# Side-chain replacements in a minibinder against a Cytophagia sorting domain protein

The target was a secretion system C-terminal sorting domain-containing protein from Cytophagia, possibly a single domain of it: MFAAFSVSAQTQALANRTSTDPNEKLKVEIFPNPTSDFLNIDLSNLNLKKPQLEIRSIIGTKMAVNVEDNGPKKYKVDVQSFPRGYYLVLVRDDRSKFQQTVRFSKK

The starting design was a minibinder of 75 residues: SLSELTEEDLREVKRFLENHSDLVEELEEKYGLSKKQIKKLLEIFMRLAKRAGVDDYSGMKENFKAFVEVIMEQQ

A model of the two together, with the target as the first chain:
């Protein structure tokens, strides 16, 4: 759903070869969504220096997670123990002035 | 418990709304919500968060935003 609504914005960014807003159209990629067992977090299309990741339930509970490296700027998170519901991945990098939150559903 | 929010919690609701007027405006525009409805949703959100053991509401702008989005988009 969200990817379909952002297609025109990405097409417009591709047509504009010089962007002066480094945060425009940069998106943290997560999959699968919904997920049962693992969530992949892909930051490889972002120019982040020292990214920090946190997962919270939608009501704000910080989730204790083991974040595994899964390639350059790619991460895998075990969510098997998460109760069914909605969660947020919070990605922050103070050096790049980057902050983005992405919602996922645990089935 | 059932009533849950103290006077201090209600003051925090007001502070949150004042500190995040940009979010309030966004929710009004996107979903047609009144400020009164947004306040009520925030009270519900804080009640749920408090029951789950959350005691620090700073930095929860994105959590509340997502909470409202889920409610409004599941209709």
């Amino acid at each position: 759903m969200f990817a379909a609504f952002s297609v025109s914005a990405q097409t417009q960014a591709l047509a504009n070869r010089t962007s002066t807003d480094p945060n425009e159209k940069l998106k943290v990629e997560i999959f699968p969504n919904p997920t049962s067992d693992f969530l992949n977090i892909d930051l490889s299309n972002l120019n982040l220096k020292k990214p920090q990741l946190e997962i919270r339930s939608i009501i704000g509970t910080k989730m204790a997670v083991n974040v595994e490296d899964n390639g350059p700027k790619k991460y895998k998170v075990d969510v098997q123990s998460f109760p069914r519901g909605y969660y947020l991945v919070l990605v922050r990098d103070d050096r790049s002035k980057f902050q983005q939150t992405v919602r996922f559903s645990k089935k | 418990s059932l009533s849950e929010l103290t006077e201090e919690d209600l003051r925090e609701v007001k502070r949150f709304l004042e500190n995040h007027s940009d979010l309030v405006e966004e929710l009004e525009e996107k979903y047609g919500l009144s400020k009164k409805q947004i306040k009520k949703l925030l009270e519900i959100f804080m009640r749920l968060a408090k029951r789950a053991g959350v005691d620090d509401y700073s930095g929860m702008k994105e959590n509340f935003k997502a909470f409202v989005e889920v409610i409004m988009e599941q209709q």

The site comprised a target loop, I58 to T61, and neighbouring strands bearing both hydrophobic and polar side chains. Binder F45, V54 and M60 rested against the loop, while binder helix 4 ran across target I58, L88, T101, R103 and Y86.

All structures and effects reported here were computed predictions, unverified by experiment. Each variant was made from the best design so far, called the reference, and compared with it.

## The polar residues of helix 4

Replacing E with D at position 62 and Q with Y at position 74 made no appreciable difference to predicted binding. Binder D62 kept the contact with target T101 and added a hydrogen bond to it, whereas Y74 lost the glutamine's hydrogen bond to target Y86 and only grazed that residue. The two effects may have cancelled, and the starting design remained the reference.

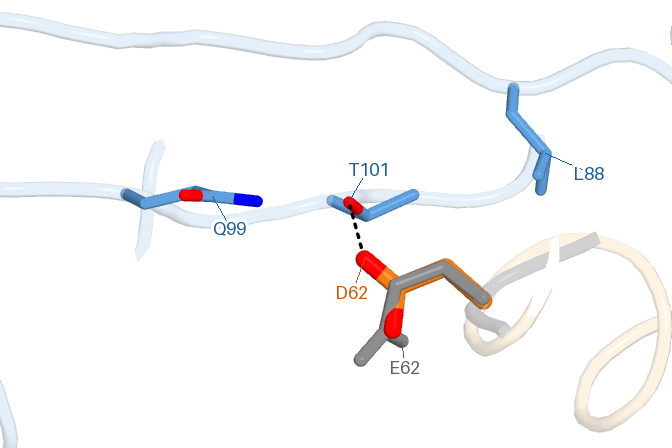
E to D at position 62 near target L88, Q99 and T101, with the old side chain gray, the new one orange and target residues blue. The close-ups each come from a single predicted structure, whose polar contacts are dashed; the discussion ignores those that don't recur across predictions.

With E to S at position 73, the binder was predicted to engage the target less well. The glutamate had formed a salt bridge with target R103, but the short, neutral serine made no lasting contact. A new contact between binder L48 and target I59 apparently did not compensate.

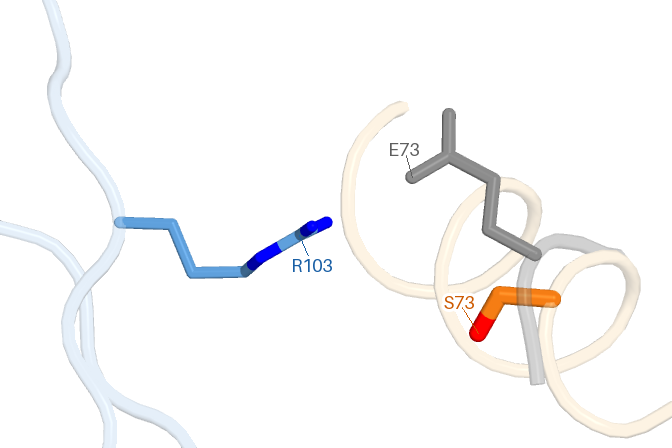
E to S at position 73, with target R103.

## The surface facing the target loop

The combination of M to Y at position 60 and F to K at position 67 strongly destabilized the modelled complex. Binder M60 had rested on target G60 and F67 had brushed target I58, but the variant could not be placed reliably. Either a rigid ring against the loop or a charge near its isoleucines could have been responsible.

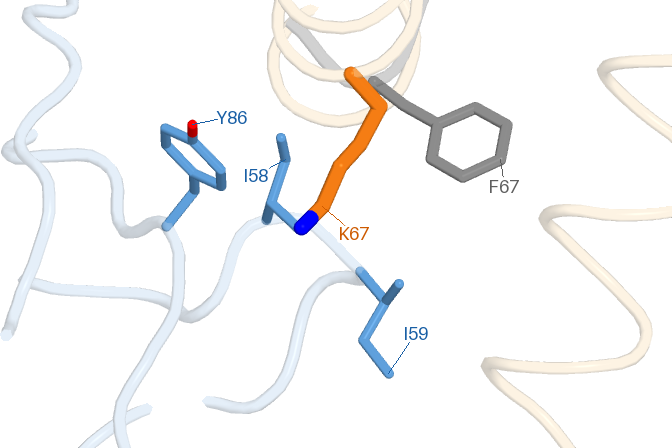
F to K at position 67, overlaid on the reference pose, with target I58, I59 and Y86.

The variant with A to E at position 49 lost much of its predicted affinity. The alanine had made only marginal contact with target I59, and no dependable binding arrangement emerged for the glutamate. A carboxylate may be poorly suited to the loop's hydrophobic side chains and backbone carbonyls.

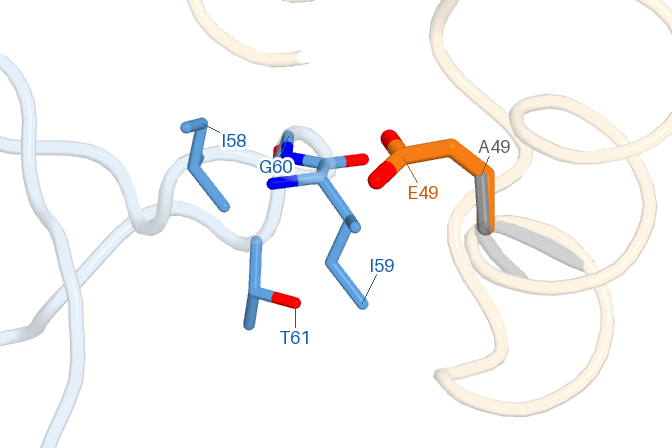
A to E at position 49, overlaid on the reference pose, with target I58, I59, G60 and T61.

## Helix 4 over the strands

Replacing F with I at position 67 and Q with R at position 74 made predicted binding far worse. In the reference, binder F67 lay at the fringe of target I58 and Q74 hydrogen-bonded to target Y86. The variant's placement was uncertain, so its contacts could not show which replacement did the harm.

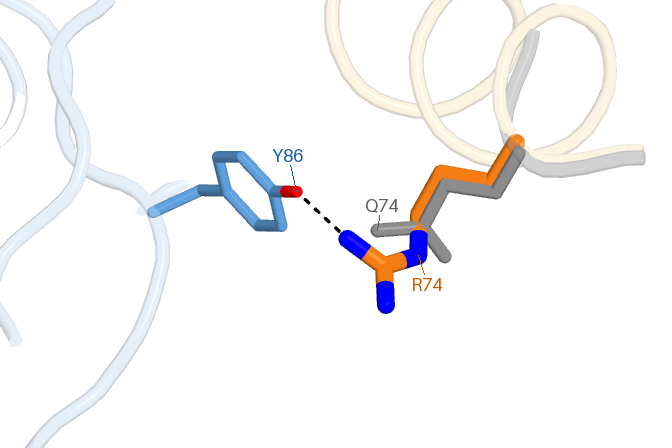
Q to R at position 74, with target Y86.

With M to F at position 60 and A to I at position 66, modelled engagement was far poorer, and the binder had no well-defined position on the target. Binder M60 had covered target G60, and A66 had sat against target I58 and L88. Crowding by either new side chain was plausible.

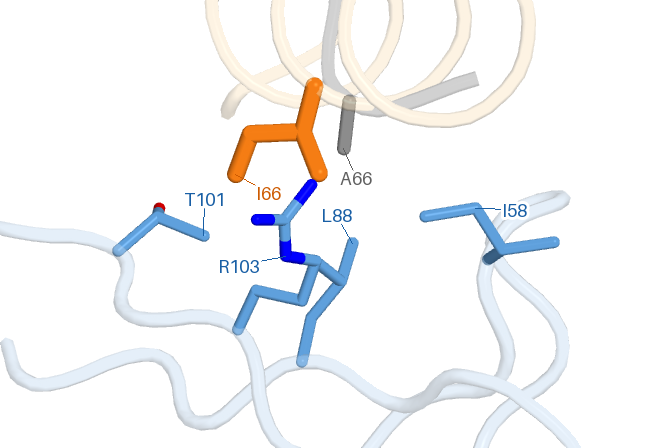
A to I at position 66, with target I58, L88, T101 and R103.

Together, E to M at position 62 and V to M at position 70 were predicted to destabilize the complex greatly. Binder E62 had lain against target T101, and V70 had nestled among target I58, Y86 and R103. A long methionine may not fit the compact valine's space, although the paired change and an unreliable pose left this unresolved.

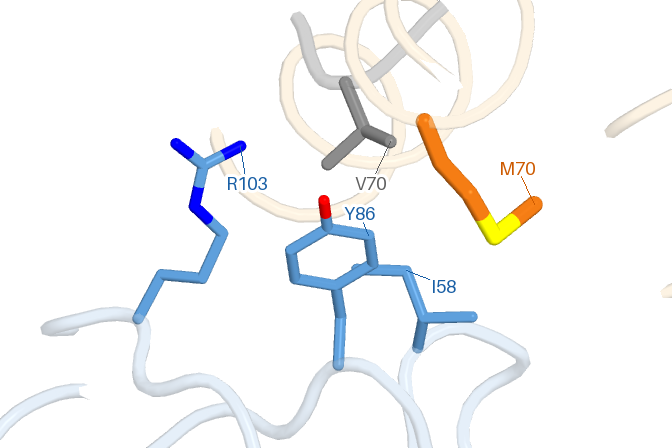
V to M at position 70, with target I58, Y86 and R103.

The variant with A to V at position 66 was expected to lose affinity. Valine kept the contacts with target I58 and L88 and also reached target R103, while binder D56 gained a salt bridge with target R56. The added contacts did not explain the loss, but a branched side chain may seat the helix less well, and valine favors helices less than alanine does.

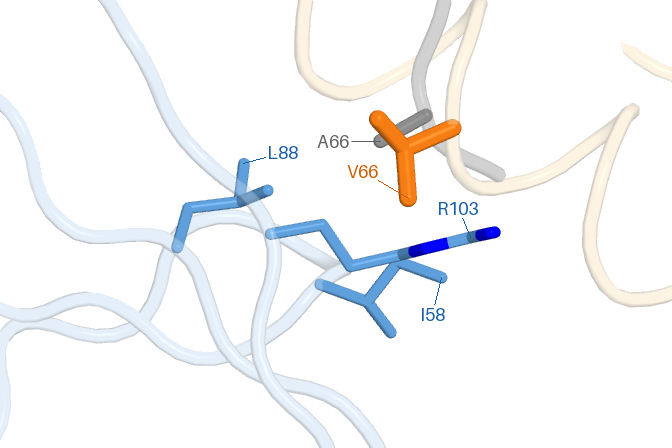
A to V at position 66, with target I58, L88 and R103.

## Helix 3 and the residues around target I59

Replacing A with V at position 52 and V with T at position 54 greatly weakened predicted binding. Binder A52 had skimmed target I59 and T61, and V54 had rested on target G60, but the variant gave no trustworthy pose. Extra bulk at 52 or a hydroxyl at 54 may have disturbed the fit. The starting design was still the reference.

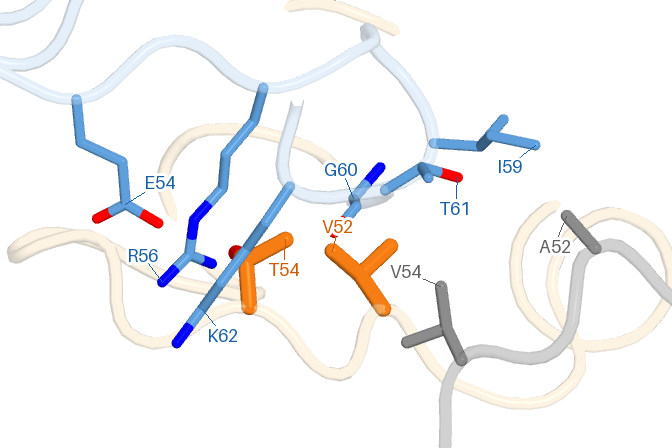
A to V at position 52 and V to T at position 54, overlaid on the reference pose, with target residues including I59, G60 and T61.

With A to R at position 49 and N to I at position 63, the target was predicted to be engaged better, and this variant became the reference. Where alanine had scarcely reached target I59, R49 packed against it and hydrogen-bonded to its backbone. Binder N63 had hydrogen-bonded to the backbone of target S57 and I58 and contacted I58 and L88. The isoleucine instead made nonpolar contact with target I59, G60 and L88.

The binder also shifted. Its L48 met target I59, and its D56 and S58 formed a salt bridge and a hydrogen bond, respectively, with target R56. Binder V54 left target G60, and A66 left target I58. Neither replacement could be credited alone, but arginine can donate hydrogen bonds to backbone carbonyls, which may explain the contrast with glutamate at position 49.

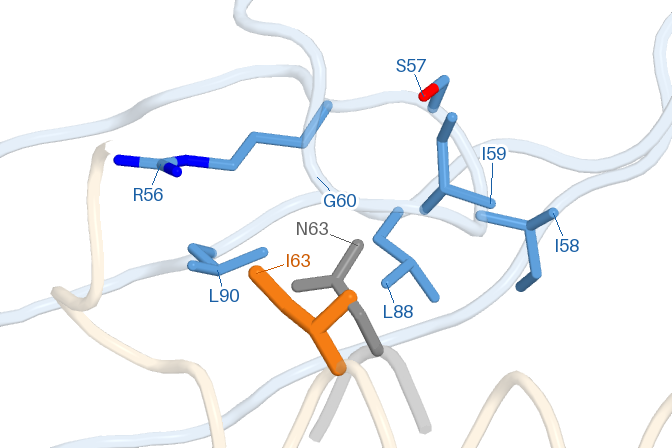
N to I at position 63, with target residues including S57, I58, I59, G60 and L88.

The pairing of F to L at position 45 with Q to N at position 74 stabilized the modelled complex, and both were carried forward. Leucine preserved the hydrophobic contact with target I59. Binder Q74 had only grazed target Y86 in the shifted pose, and the shorter asparagine restored a hydrogen bond, a possible source of the gain. Binder S58 also added a backbone hydrogen bond with target R56, while F67 lost contact with target I59.

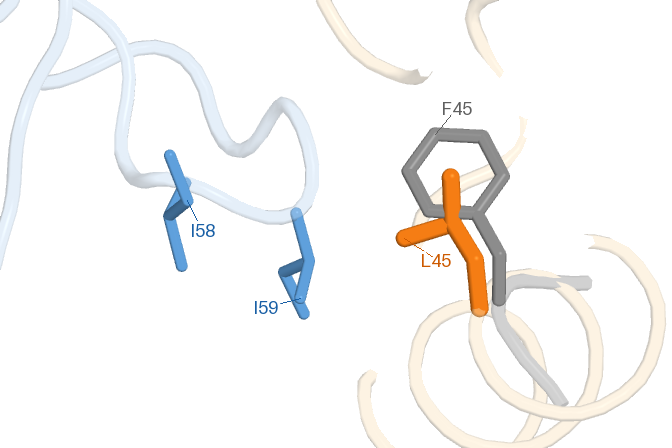
F to L at position 45, with target I58 and I59.

## The contact face of helix 4

The variant with I to R at position 63 and V to M at position 70 suffered a large loss of predicted affinity and could not be positioned with confidence. Binder I63 had lain on target I59 and G60, and V70 on target I58, Y86 and R103. A charge in this nonpolar patch was one likely cause, though methionine at 70 had also featured in an earlier large loss.

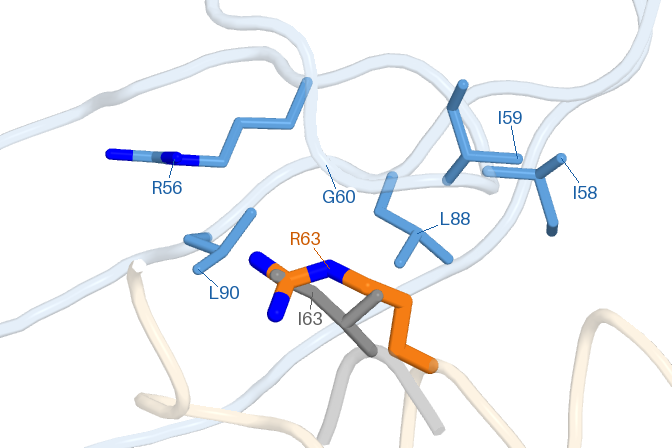
I to R at position 63, with target residues including I58, I59, G60 and L88.

Replacing A with D at position 66 and E with I at position 69 made computed binding far worse. Binder D66 stayed against target L88 and gained a salt bridge with target R103. However, I69 offered that arginine only packing in place of a salt bridge, and binder E73 lost its bridge too. The new ion pair probably could not repay these losses and the cost of a charge beside leucine.

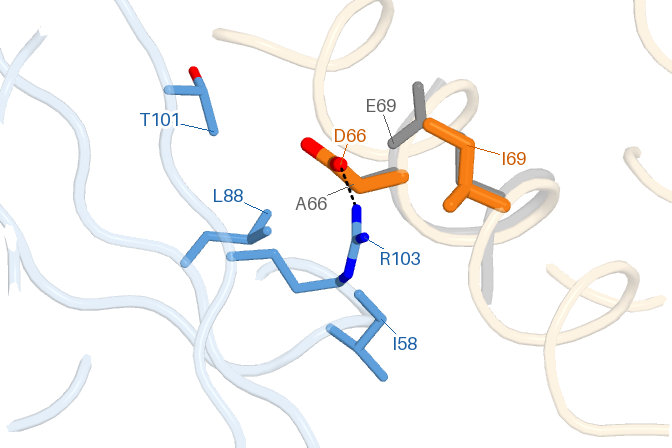
A to D at position 66 and E to I at position 69, with target I58, L88, T101 and R103.

With L to S at position 45 and E to W at position 62, predicted engagement fell far below that of the reference. Serine gave up the leucine's contact with target I59. Tryptophan lay against target Q99 and T101 but lacked the glutamate's hydrogen bond to Q99.

Elsewhere, backbone hydrogen bonds were lost between binder R49 and target I59 and between binder S58 and target R56. Binder D56 gained one with target R56 but approached the like-charged target E54, and binder V54 returned to target G60. A looser hold on target I59 may have contributed to the loss.

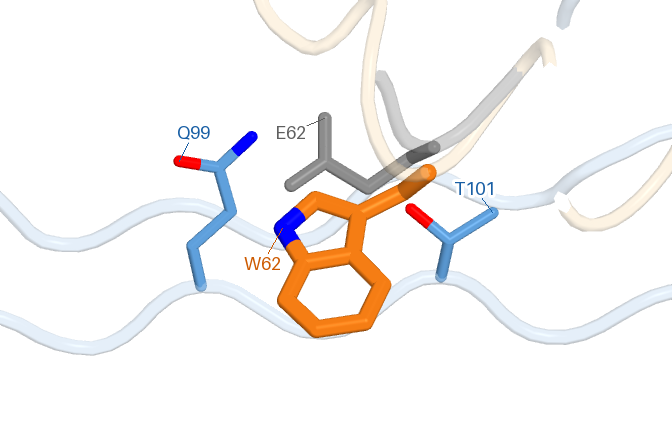
E to W at position 62, with target Q99 and T101.

## The binder loop and the start of helix 4

The replacement of G with H at position 59 was predicted to stabilize the complex and gave a new reference. Glycine had made no persistent target contact, whereas the histidine packed against target L90. Covering this hydrophobic side chain apparently outweighed the loss of binder S58's hydrogen bonds to target R56 and of a salt bridge between binder D56 and target K62.

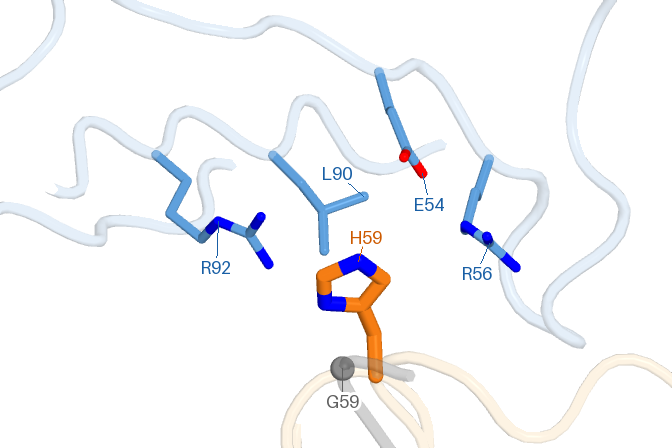
G to H at position 59, with target E54, R56, L90 and R92.

The variant with I to A at position 63 showed a steep drop in predicted affinity. Alanine lost the packing on target I59 and G60 and only brushed target L88. Binder V54 regained target G60 and E62 hydrogen-bonded to target T101, but these contacts seemingly could not substitute for hydrophobic bulk against the loop.

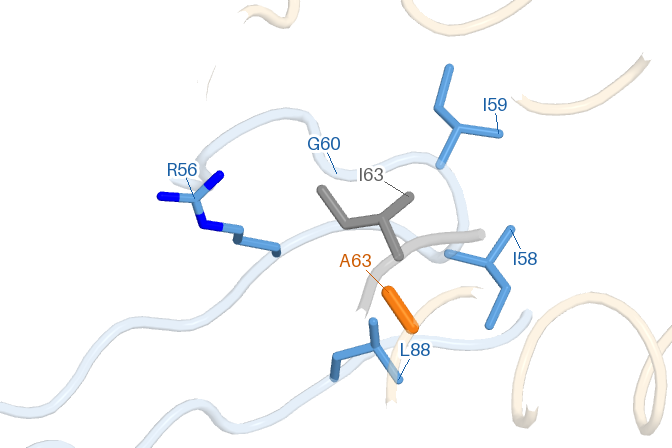
I to A at position 63, with target R56, I58, I59, G60 and L88.

## The whole interface

The best design was the one obtained with G to H at position 59: SLSELTEEDLREVKRFLENHSDLVEELEEKYGLSKKQIKKLLEILMRLRKRAGVDDYSHMKEIFKAFVEVIMENQ

It also carried F to L at 45, A to R at 49, N to I at 63 and Q to N at 74. It was predicted to bind far better than the starting design, and its interface was modelled with confidence.

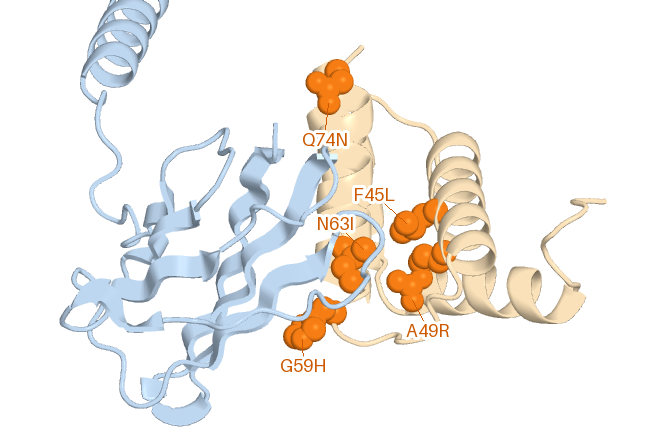
The final complex, with the target pale blue, the binder pale orange and side chains that differ from the start as orange spheres.

The predictions favored a binder that surrounded target I59 with hydrophobic side chains at positions 45, 48 and 63, and that reached its backbone with a long hydrogen-bond donor at 49. Over the strands, they favored histidine at 59 against target L90, a small alanine at 66 against target L88 and a compact valine at 70. The preferred polar contacts came from acids at 69 and 73 for target R103, an acid at 56 for target R56, glutamate at 62 for target Q99 and a short amide at 74 for target Y86.

Single replacements argued against an acid at 49, a very small side chain at 63, extra bulk at 66 and loss of the acid at 73. Paired replacements suggested, less firmly, avoiding serine at 45, aromatic rings at 60, charges at 63 or 66, loss of the phenylalanine at 67 and methionine at 70.